Editing an antibody Fv against a bacterial ArsR family transcriptional regulator

Target sequence: MVISIRQKEIIRGKILYYLALIYPRSATLPLLQGELDIFGYHVPMDELSFHVAYLADKGFIEVENVRGPTPRRKLALVKVTARGIDYYDGRLPEDDGIYLEPRSREFGTGE

Starting Fv: VH: EVQLLESGGGLVQPGGSLRLSCAASGFTVSKSYLGWVRQAPGKGLEWVSSIAGVVDFEYYADSVKGRFTISRDNSKNTLYLQMNSLRAEDTAVYYCAKLKIEKDNVVLLYWGQGTLVTVSS VL: DIQMTQSPSSLSASVGDRVTITCRASQYIDNDLNWYQQKPGKAPKLLIYSASSLQSGVPSRFSGSGSGTDFTLTISSLQPEDFATYYCQQSDFSTITFGQGTKVEIK

Predicted starting complex, target first:
Amino acid sequence: MVISIRQKEIIRGKILYYLALIYPRSATLPLLQGELDIFGYHVPMDELSFHVAYLADKGFIEVENVRGPTPRRKLALVKVTARGIDYYDGRLPEDDGIYLEPRSREFGTGE
Amino acid sequence: EVQLLESGGGLVQPGGSLRLSCAASGFTVSKSYLGWVRQAPGKGLEWVSSIAGVVDFEYYADSVKGRFTISRDNSKNTLYLQMNSLRAEDTAVYYCAKLKIEKDNVVLLYWGQGTLVTVSS
Amino acid sequence: DIQMTQSPSSLSASVGDRVTITCRASQYIDNDLNWYQQKPGKAPKLLIYSASSLQSGVPSRFSGSGSGTDFTLTISSLQPEDFATYYCQQSDFSTITFGQGTKVEIK
């Protein structure tokens, strides 16, 4: 499958969606990879790390490298930040590199 | 002010090892996307290795995979390139670079001045 | 891997000339293409990023265009300080590839 520019933006949006859903918990990169697979996006780890680096650079997620299941394997834990929650909730200007699906229900919508 | 200062180059025999250092100032190495690019005498630029900022994920060109190791020492704000099993074709000026991700584009925004590695019998 | 082919390998031009350098990718890369200038004995310097965006501090005589597979760097009026080698560069996630370079010599 050829990944379009819009698919990369959608993938970053799905990462934010999932991390916001599990907030305040963290996720490992393998867990994120598995969740993206469920959404139908088969993202190799090196490509996933690229998307994570993008979101971290924007301040929307934070990354902590911790000891993994074995002493010699590092494990990256990712978690949405308060700024990332504000972005997800529509309180910040749109970022061209991230596509969030419109939320279907909004309380107090006098739009 | 972003600065990158390479050191550790020199003359080494084939099969030998050398560790390059890149001292950084004006930014934190542990949170930065960094890389090494080399240029053989009279030749073009060749990407060697990168380390992804906060995720600490290492990337290598096929030509150096298994022989070179990129690493960081956060206490010294320094990037390293450990080069083992050196070959004549590894002779080059080695540049340290600070990378930036602009959407899906990796840009080599700041460059050091380079350090020369010569692999000769 | 994506291959980057620059054309020409070298050129000679006079001060004031319009200079055009091309770069072709072996696969679609959208606008994820950067241009660098390298003067003899110096480190490369970023000129253009994302095909057409001018880096801060770079003279406006430099411009970039193109998308997909075919890209162009243009110097609208060549100056003596533009004697250098120019490289295009792309990235496919973590993998970084440079073109072979175009040497610009002043007559």
């Amino acid at each position: 499958m050829v990944i379009s520019i819009r698919q990369k933006e959608i993938i970053r949006g799905k990462i934010l969606y999932y991390l916001a859903l599990i907030y305040p918990r963290s996720a490992t990169l393998p867990l994120l990879q598995g969740e993206l697979d469920i959404f139908g996006y088969h993202v190799p780890m090196d490509e996933l790390s690229f998307h994570v680096a993008y979101l971290a650079d924007k301040g929307f997620i934070e990354v902590e490298n911790v000891r993994g299941p074995t002493p010699r394997r590092k494990l990256a834990l990712v978690k949405v930040t308060a700024r990332g929650i504000d972005y997800y909730d529509g309180r910040l200007p749109e970022d061209d590199g991230i596509y969030l699906e419109p939320r279907s229900r909004e309380f107090g919508t006098g739009e | 002010e972003v600065q990158l200062l390479e050191s550790g180059g020199g003359l080494v025999q084939p099969g030998g090892s050398l560790r390059l250092s890149c001292a950084a100032s004006g930014f934190t190495v542990s949170k930065s996307y960094l890389g090494w690019v080399r240029q053989a005498p009279g030749k073009g630029l060749e990407w060697v290795s990168s380390i992804a900022g906060v995720v600490d994920f290492e990337y290598y060109a096929d030509s150096v995979k298994g022989r070179f190791t990129i690493s960081r020492d956060n206490s010294k704000n320094t990037l390293y390139l450990q080069m083992n099993s050196l070959r004549a074709e590894d002779t080059a000026v080695y540049y340290c670079a600070k990378l930036k991700i602009e959407k899906d584009n990796v840009v080599l925004l700041y460059w050091g001045q380079g350090t020369l590695v010569t692999v000769s019998s | 891997d994506i291959q980057m082919t620059q054309s020409p390998s070298s050129l000679s031009a006079s001060v004031g000339d319009r200079v055009t350098i091309t770069c072709r990718a072996s696969q679609y890369i959208d606008n994820d293409l950067n241009w660098y200038q390298q003067k003899p004995g110096k480190a490369p310097k970023l000129l253009i990023y994302s095909a057409s965006s001018l880096q801060s501090g770079v003279p406006s005589r430099f411009s970039g265009s193109g998308s997909g597979t075919d890209f162009t760097l243009t110097i609208s009026s060549l100056q003596p300080e533009d004697f250098a080698t120019y490289y295009c560069q792309q990235s496919d996630f973590s993998t970084i590839t440079f073109g072979q370079g175009t040497k610009v010599e002043i007559k």

The site on this ArsR family regulator centred on a helical stretch from Asp46 to Asp57. Lys8 and Arg12, from a helix near the N-terminus, lay to one side, and the strand residues Val63, Asn65 and Lys74 to the other. Below, H: and L: mark the antibody's heavy and light chains, each numbered sequentially, and residues without a prefix belong to the target. Every structure and reported effect came from a model's assessment of the interface, not from measurement. Each round was compared with the parent sequence, meaning the best design up to that point.

Round 1 tried H:V54F in CDR-H2, where the valine lay against Val63 and made a backbone hydrogen bond to Asn65. Predicted affinity was essentially unchanged, and the valine stayed. The ring settled against Ala56 and Asp57 instead, while H:Phe57 lost touch with Asp46. The larger side chain seemed merely to exchange one set of contacts for another.

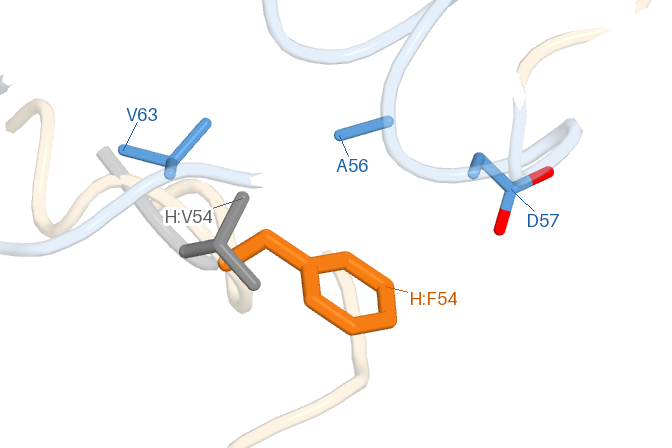
H:V54F beside Ala56, Asp57 and Val63, with the old side chain in gray, the new one in orange and target residues in blue. Each close-up shows one of several predicted models, with close polar atoms joined by dashes; a bond that most other predictions lack is treated as absent in the text.

In round 2, H:D56R replaced a CDR-H2 aspartate that formed a salt bridge with Lys74. The variant was far less likely to bind, by the model, and was dropped. It could not be placed reliably on the target, so there were no new contacts to read. Putting a positive charge opposite a lysine was a plausible cause.

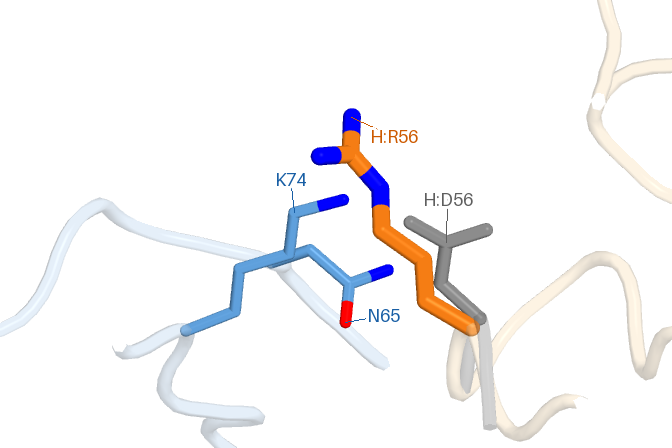
H:D56R, shown with Asn65 and Lys74.

Round 3 was H:V55T, at a CDR-H2 valine resting on Val52. It outperformed the parent sequence in silico and took its place. The threonine contacted Ala53 and Val63, and the backbone hydrogen bond to Asn65 passed to it from H:Val54. Nearby, H:Val54 reached Ala56, and H:Phe57 exchanged Asp46 for Leu29. Threonine is close to valine in shape but carries a hydroxyl, which may have let the loop seat more comfortably on this partly polar surface.

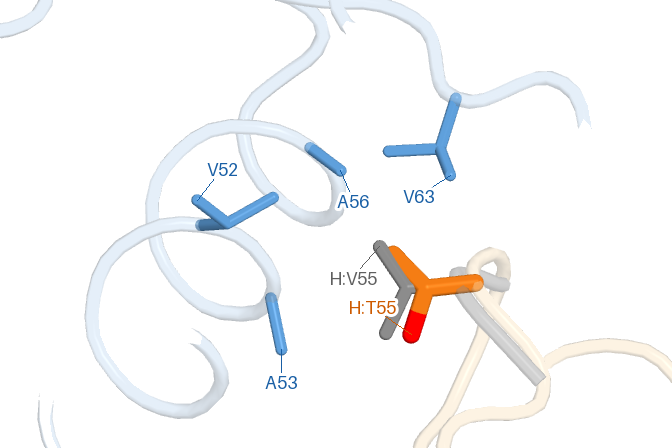
H:V55T with Val52, Ala53, Ala56 and Val63, the old binder laid onto the new pose.

Round 4 moved to CDR-H3 with H:V106W, where the valine touched Phe50. Predicted affinity was lower, and the edit was discarded. Tryptophan still reached only Phe50. Elsewhere H:Phe57 left Leu29, although H:Tyr33 met Ala53 and CDR-H2 gained hydrogen bonds to Ser49 and Asn65. The extra bulk probably nudged the interface without finding new surface for itself.

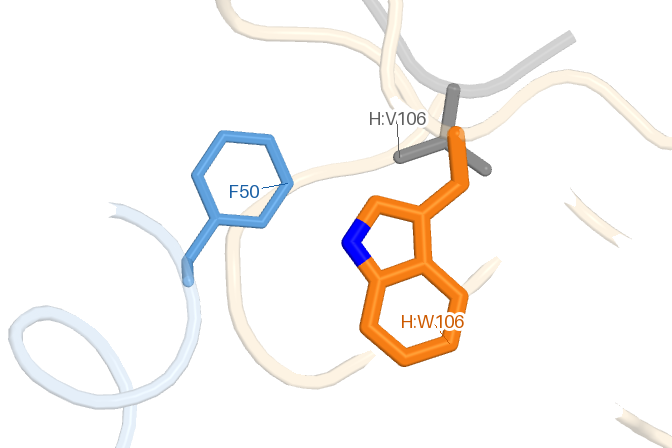
H:V106W next to Phe50.

Round 5 tested H:E58F, at a CDR-H2 glutamate with no consistent target contact. The design was predicted to bind much worse and was set aside. The model gave no dependable arrangement for the complex, and the contacts did not explain why. The glutamate may have supported the loop's shape or supplied useful negative charge near Lys74.

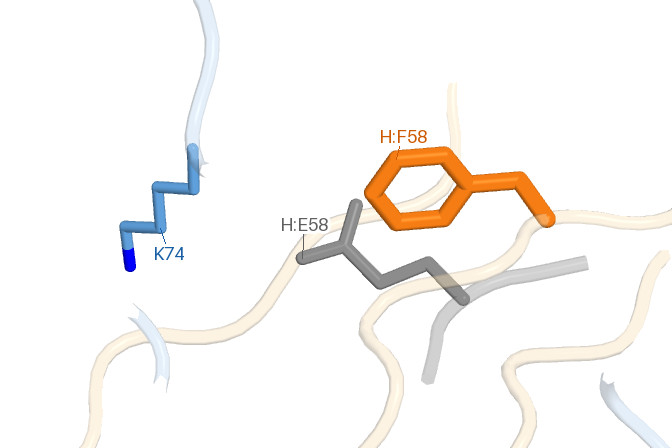
H:E58F, shown with Lys74.

In round 6, L:F93W changed a CDR-L3 phenylalanine nestled among Lys8, Glu47, Phe50 and His51. It underperformed in silico, so phenylalanine remained. The indole kept Glu47 and Phe50 but faced Pro44 and Asp46 in place of Lys8 and His51. In the heavy chain, several contacts shifted, and H:Tyr59 lost its hydrogen bond to Ser49. The bigger ring apparently did not fit the original niche.

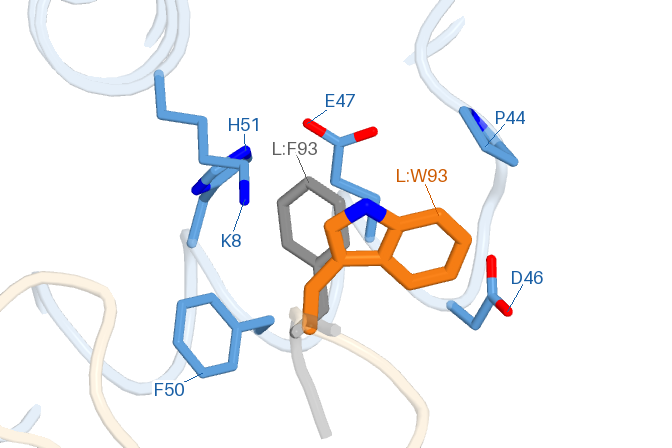
H51 and its neighbours Lys8, Pro44, Asp46, Glu47 and Phe50 around L:F93W.

Round 7 brought H:D104F, at a CDR-H3 aspartate that touched Lys8 and formed a salt bridge with Arg12. This design was predicted to bind better and became the parent sequence. The ring lay against Lys8, Glu9, Arg12 and His51. H:Tyr33 also reached Phe50, and CDR-H2 gained hydrogen bonds to Ser49 and Asn65, while H:Lys103 lost a salt bridge with Glu9 and H:Phe57 left Leu29. Long charged side chains have greasy stems, and covering those was probably worth more than the ion pairs given up.

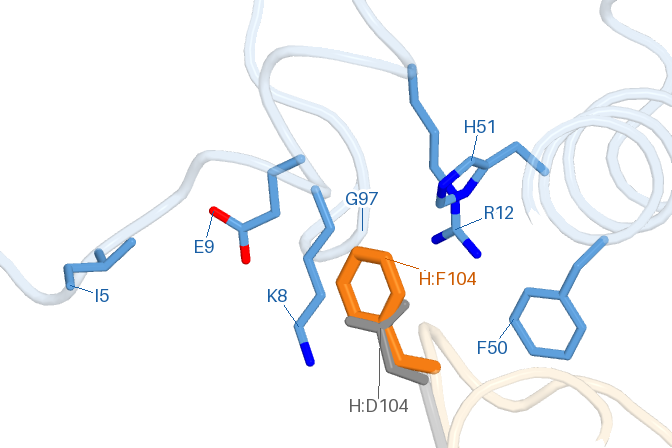
H:D104F among target residues including Lys8, Glu9, Arg12 and His51.

Round 8 was H:G53S, at a CDR-H2 glycine that only grazed Asn65. Predicted affinity hardly moved, and the glycine was kept. Serine just brushed Ala53. H:Tyr33 shifted from Phe50 to Ala53, and H:Thr55 gained Val63 as H:Val54 lost Ala56, changes that seemed to cancel out.

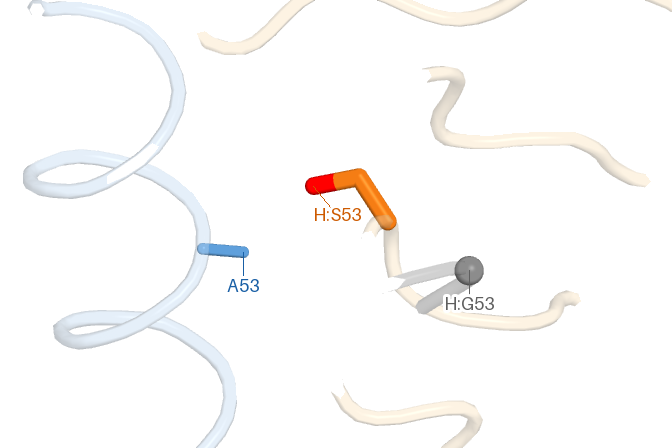
H:G53S near Ala53.

Round 9 tried H:I101Y in CDR-H3, where isoleucine sat against Phe50, Ala53 and Tyr54. Predicted affinity was far lower, and the edit was rejected. Yet tyrosine kept those partners and added Asp57, while L:Ser94 gained a hydrogen bond to Asp46. The contacts alone did not account for the drop. A long ring with a polar tip may have been strained in a spot suited to a compact aliphatic group.

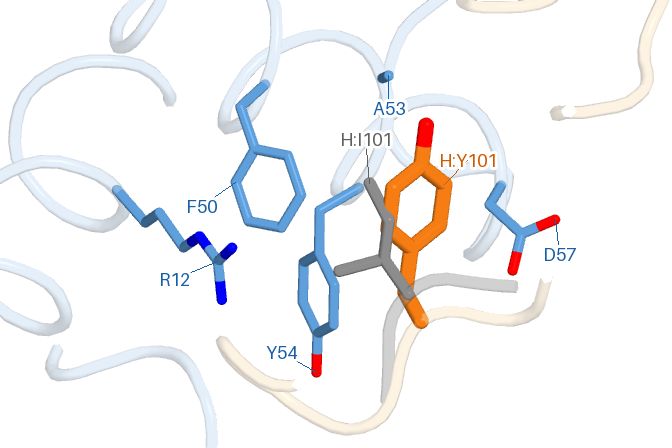
H:I101Y with Arg12, Phe50, Ala53, Tyr54 and Asp57.

In round 10, H:F57L altered the CDR-H2 phenylalanine then touching Met45, Asp46 and Ser49. The result was less likely to bind, by the model, and was not retained. Leucine reached only Ser49, which suggested that the breadth of the ring mattered as well as its hydrophobicity.

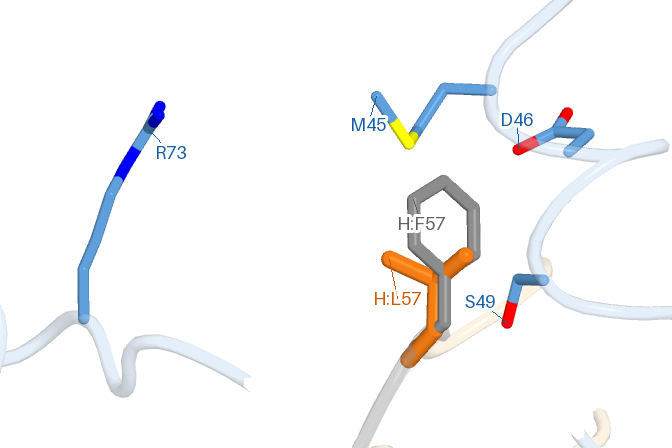
H:F57L with Met45, Asp46, Ser49 and Arg73.

Round 11 added a hydroxyl with H:F104Y, on the ring that contacted Lys8, Glu9, Arg12 and His51. It underperformed the parent sequence in silico and went no further. Tyrosine lost His51, reached Arg6 and Gly97, and hydrogen bonded to the backbone of Lys8, Glu9 and Gly97. L:Asp32 also formed a salt bridge with Arg6. Those bonds perhaps failed to repay the cost of stripping water from the hydroxyl and drawing the ring off His51.

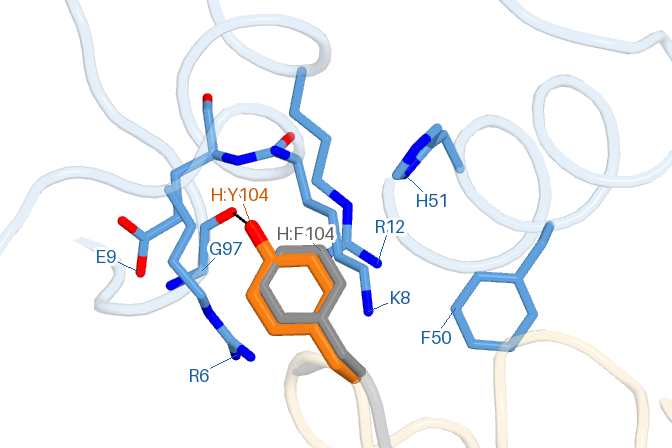
H:F104Y with target residues including Arg6, Lys8, Glu9, Arg12, His51 and Gly97.

Round 12 put H:F104I at the same position, again replacing the ring beside Lys8, Glu9, Arg12 and His51. The variant was predicted to bind worse, leaving phenylalanine in place. Isoleucine touched only Lys8, though L:Phe93 picked up Asp46. Together with the aspartate and tyrosine results, this pointed to a preference for a broad, flat, nonpolar side chain.

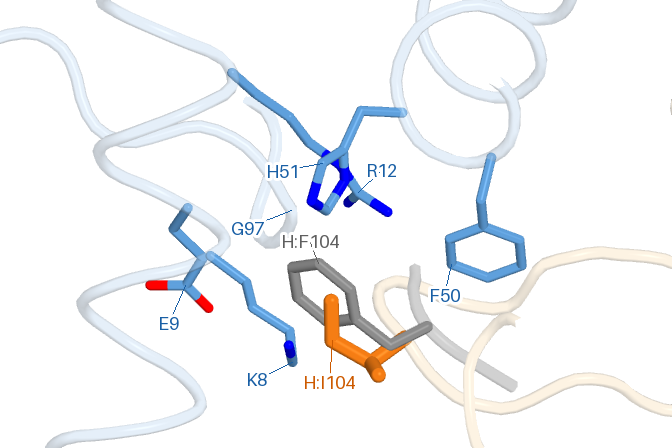
H:F104I with target residues including Lys8, Glu9, Arg12 and His51.

Round 13 turned to CDR-H1 with H:Y33F, at a tyrosine leaning on Phe50. The two designs performed about equally in silico, and the tyrosine stayed. Phenylalanine made the same contact, so the hydroxyl appeared to contribute little.

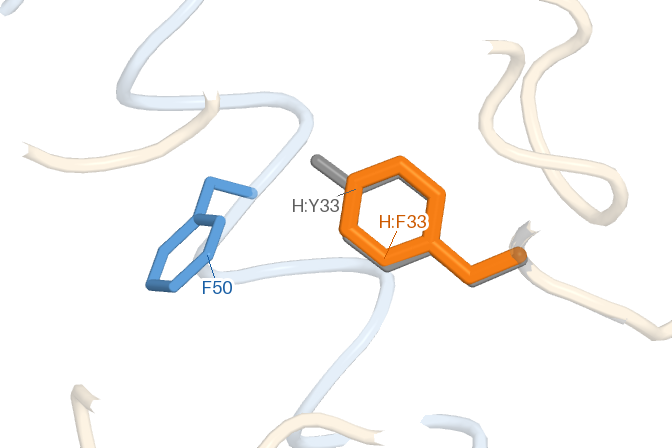
H:Y33F beside Phe50.

In round 14, H:D56E lengthened the acid paired with Lys74. The variant was about as likely to bind, by the model, and was not adopted. Glutamate preserved the salt bridge and lay along Asn65 and Lys74, while H:Lys100 paired with Asp57. Set against the arginine result, this suggested that charge mattered more here than exact length.

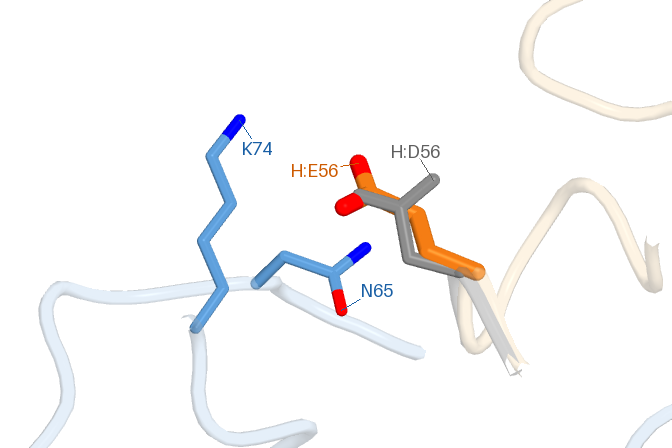
H:D56E with Asn65 and Lys74.

Round 15 tested H:V106Y, at the CDR-H3 valine touching Phe50. Predicted affinity fell, so valine was retained. Tyrosine found no partner beyond Phe50, while H:Tyr33 moved from Phe50 to Ala53 and H:Phe57 lost Asp46. As with tryptophan, a large ring here seemed to disturb its neighbours.

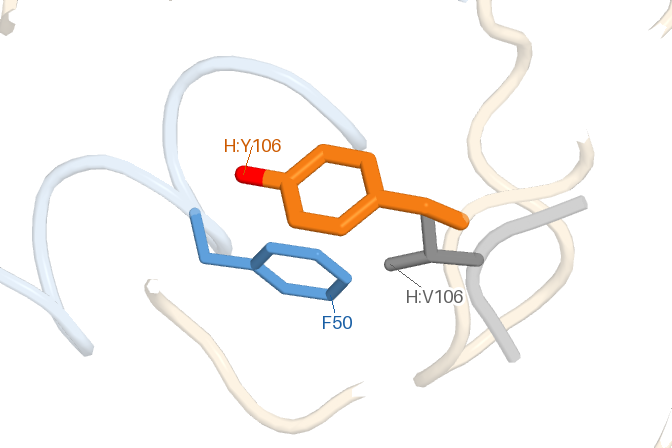
H:V106Y next to Phe50.

Round 16 was H:Y59F in CDR-H2, where tyrosine rested on Asp46 and hydrogen bonded to its backbone. Predicted affinity was higher, and the edit entered the parent sequence. Phenylalanine contacted Asp46 and Ser49, and the loop rearranged. H:Val54 left Val63 and switched its backbone hydrogen bond from Asn65 to Asp57, while H:Thr55 gave up its bond to Ser49 and settled on Ala53 and Val63. Removing the hydroxyl may have freed the loop to fit more closely.

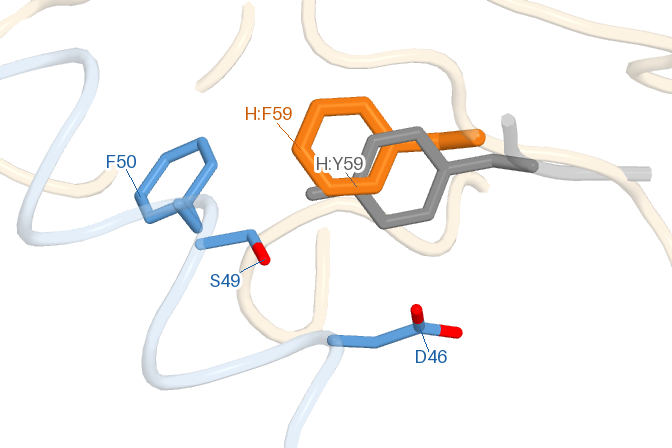
H:Y59F with Asp46, Ser49 and Phe50.

In round 17, L:F93Y added a hydroxyl to the CDR-L3 ring set among Lys8, Glu47, Phe50 and His51. It underperformed by a wide margin in silico and was discarded. The binding pose moved, and tyrosine touched Asp46, Glu47 and Phe50 but no longer Lys8 or His51. H:Thr55 lost Ala53 and Val63, and H:Val54 returned to Val63 and Asn65. Tryptophan had lost Lys8 and His51 too, so this niche probably had no room for anything larger than phenylalanine.

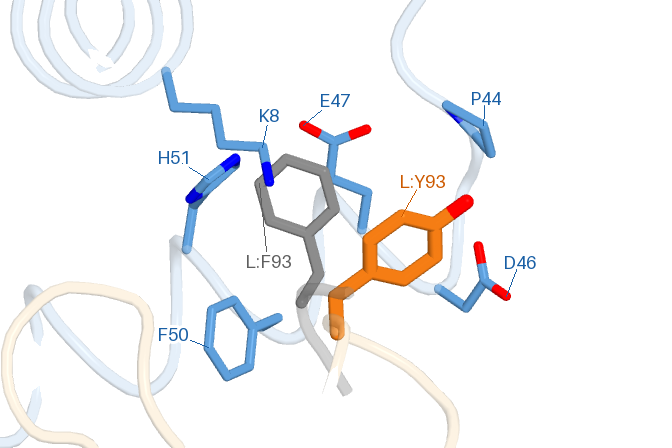
L:F93Y with Lys8, Pro44, Asp46, Glu47, Phe50 and His51.

Round 18 tried L:D30Q, at a CDR-L1 aspartate that formed salt bridges with Arg6 and Lys8. The design was predicted to bind about as well, and the aspartate was kept. Glutamine made no lasting target contact. The lost ion pairs were presumably exposed to water and worth little.

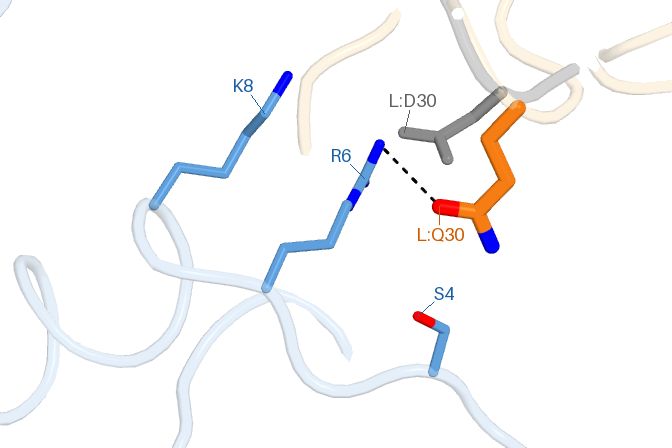
L:D30Q with Ser4, Arg6 and Lys8.

The best design overall carried H:V55T, H:D104F and H:Y59F. It had a confidently modelled interface and was predicted to bind far better than the starting Fv.

Final Fv: VH: EVQLLESGGGLVQPGGSLRLSCAASGFTVSKSYLGWVRQAPGKGLEWVSSIAGVTDFEFYADSVKGRFTISRDNSKNTLYLQMNSLRAEDTAVYYCAKLKIEKFNVVLLYWGQGTLVTVSS VL: DIQMTQSPSSLSASVGDRVTITCRASQYIDNDLNWYQQKPGKAPKLLIYSASSLQSGVPSRFSGSGSGTDFTLTISSLQPEDFATYYCQQSDFSTITFGQGTKVEIK

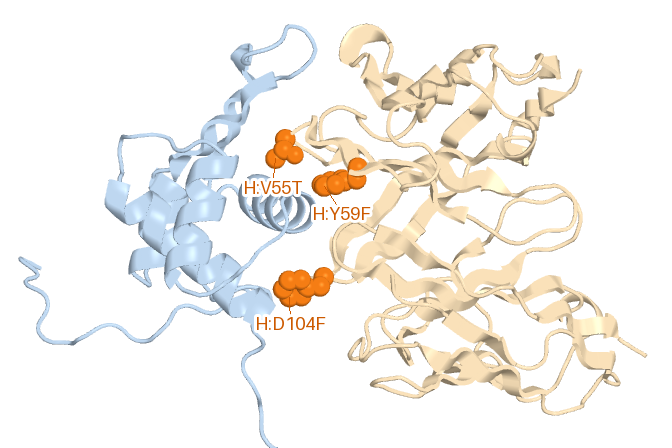
The whole final complex, with the target in pale blue, the binder in pale orange and the side chains that differ from the start as orange spheres.

For this target, the predictions favored closely fitted nonpolar side chains around Phe50 and His51. They preferred phenylalanine at L:93, against Lys8, Glu47, Phe50 and His51, and at H:104, against Lys8, Glu9, Arg12 and His51. Beside Phe50, they favored compact aliphatic residues, isoleucine at H:101 and valine at H:106, while either tyrosine or phenylalanine served at H:33.

In CDR-H2, the model favored threonine at H:55 against Ala53 and Val63, and phenylalanine at H:59 over Asp46 and Ser49. It also preferred phenylalanine at H:57, which in the final complex touched Leu29, Ser49, Val52, Val63 and Ala76. Either acid suited H:56, and glutamate was best left at H:58 despite its lack of steady contacts. H:53, H:54 and L:30 tolerated the edits tried.

The predictions argued against arginine opposite Lys74, larger rings at H:101, H:106 and L:93, smaller aliphatic groups at H:57 and H:104, and ring hydroxyls at H:59, H:104 and L:93. Extra hydrogen bonds and salt bridges were a poor guide to predicted affinity here, and the size and shape of the side chain usually seemed to count for more.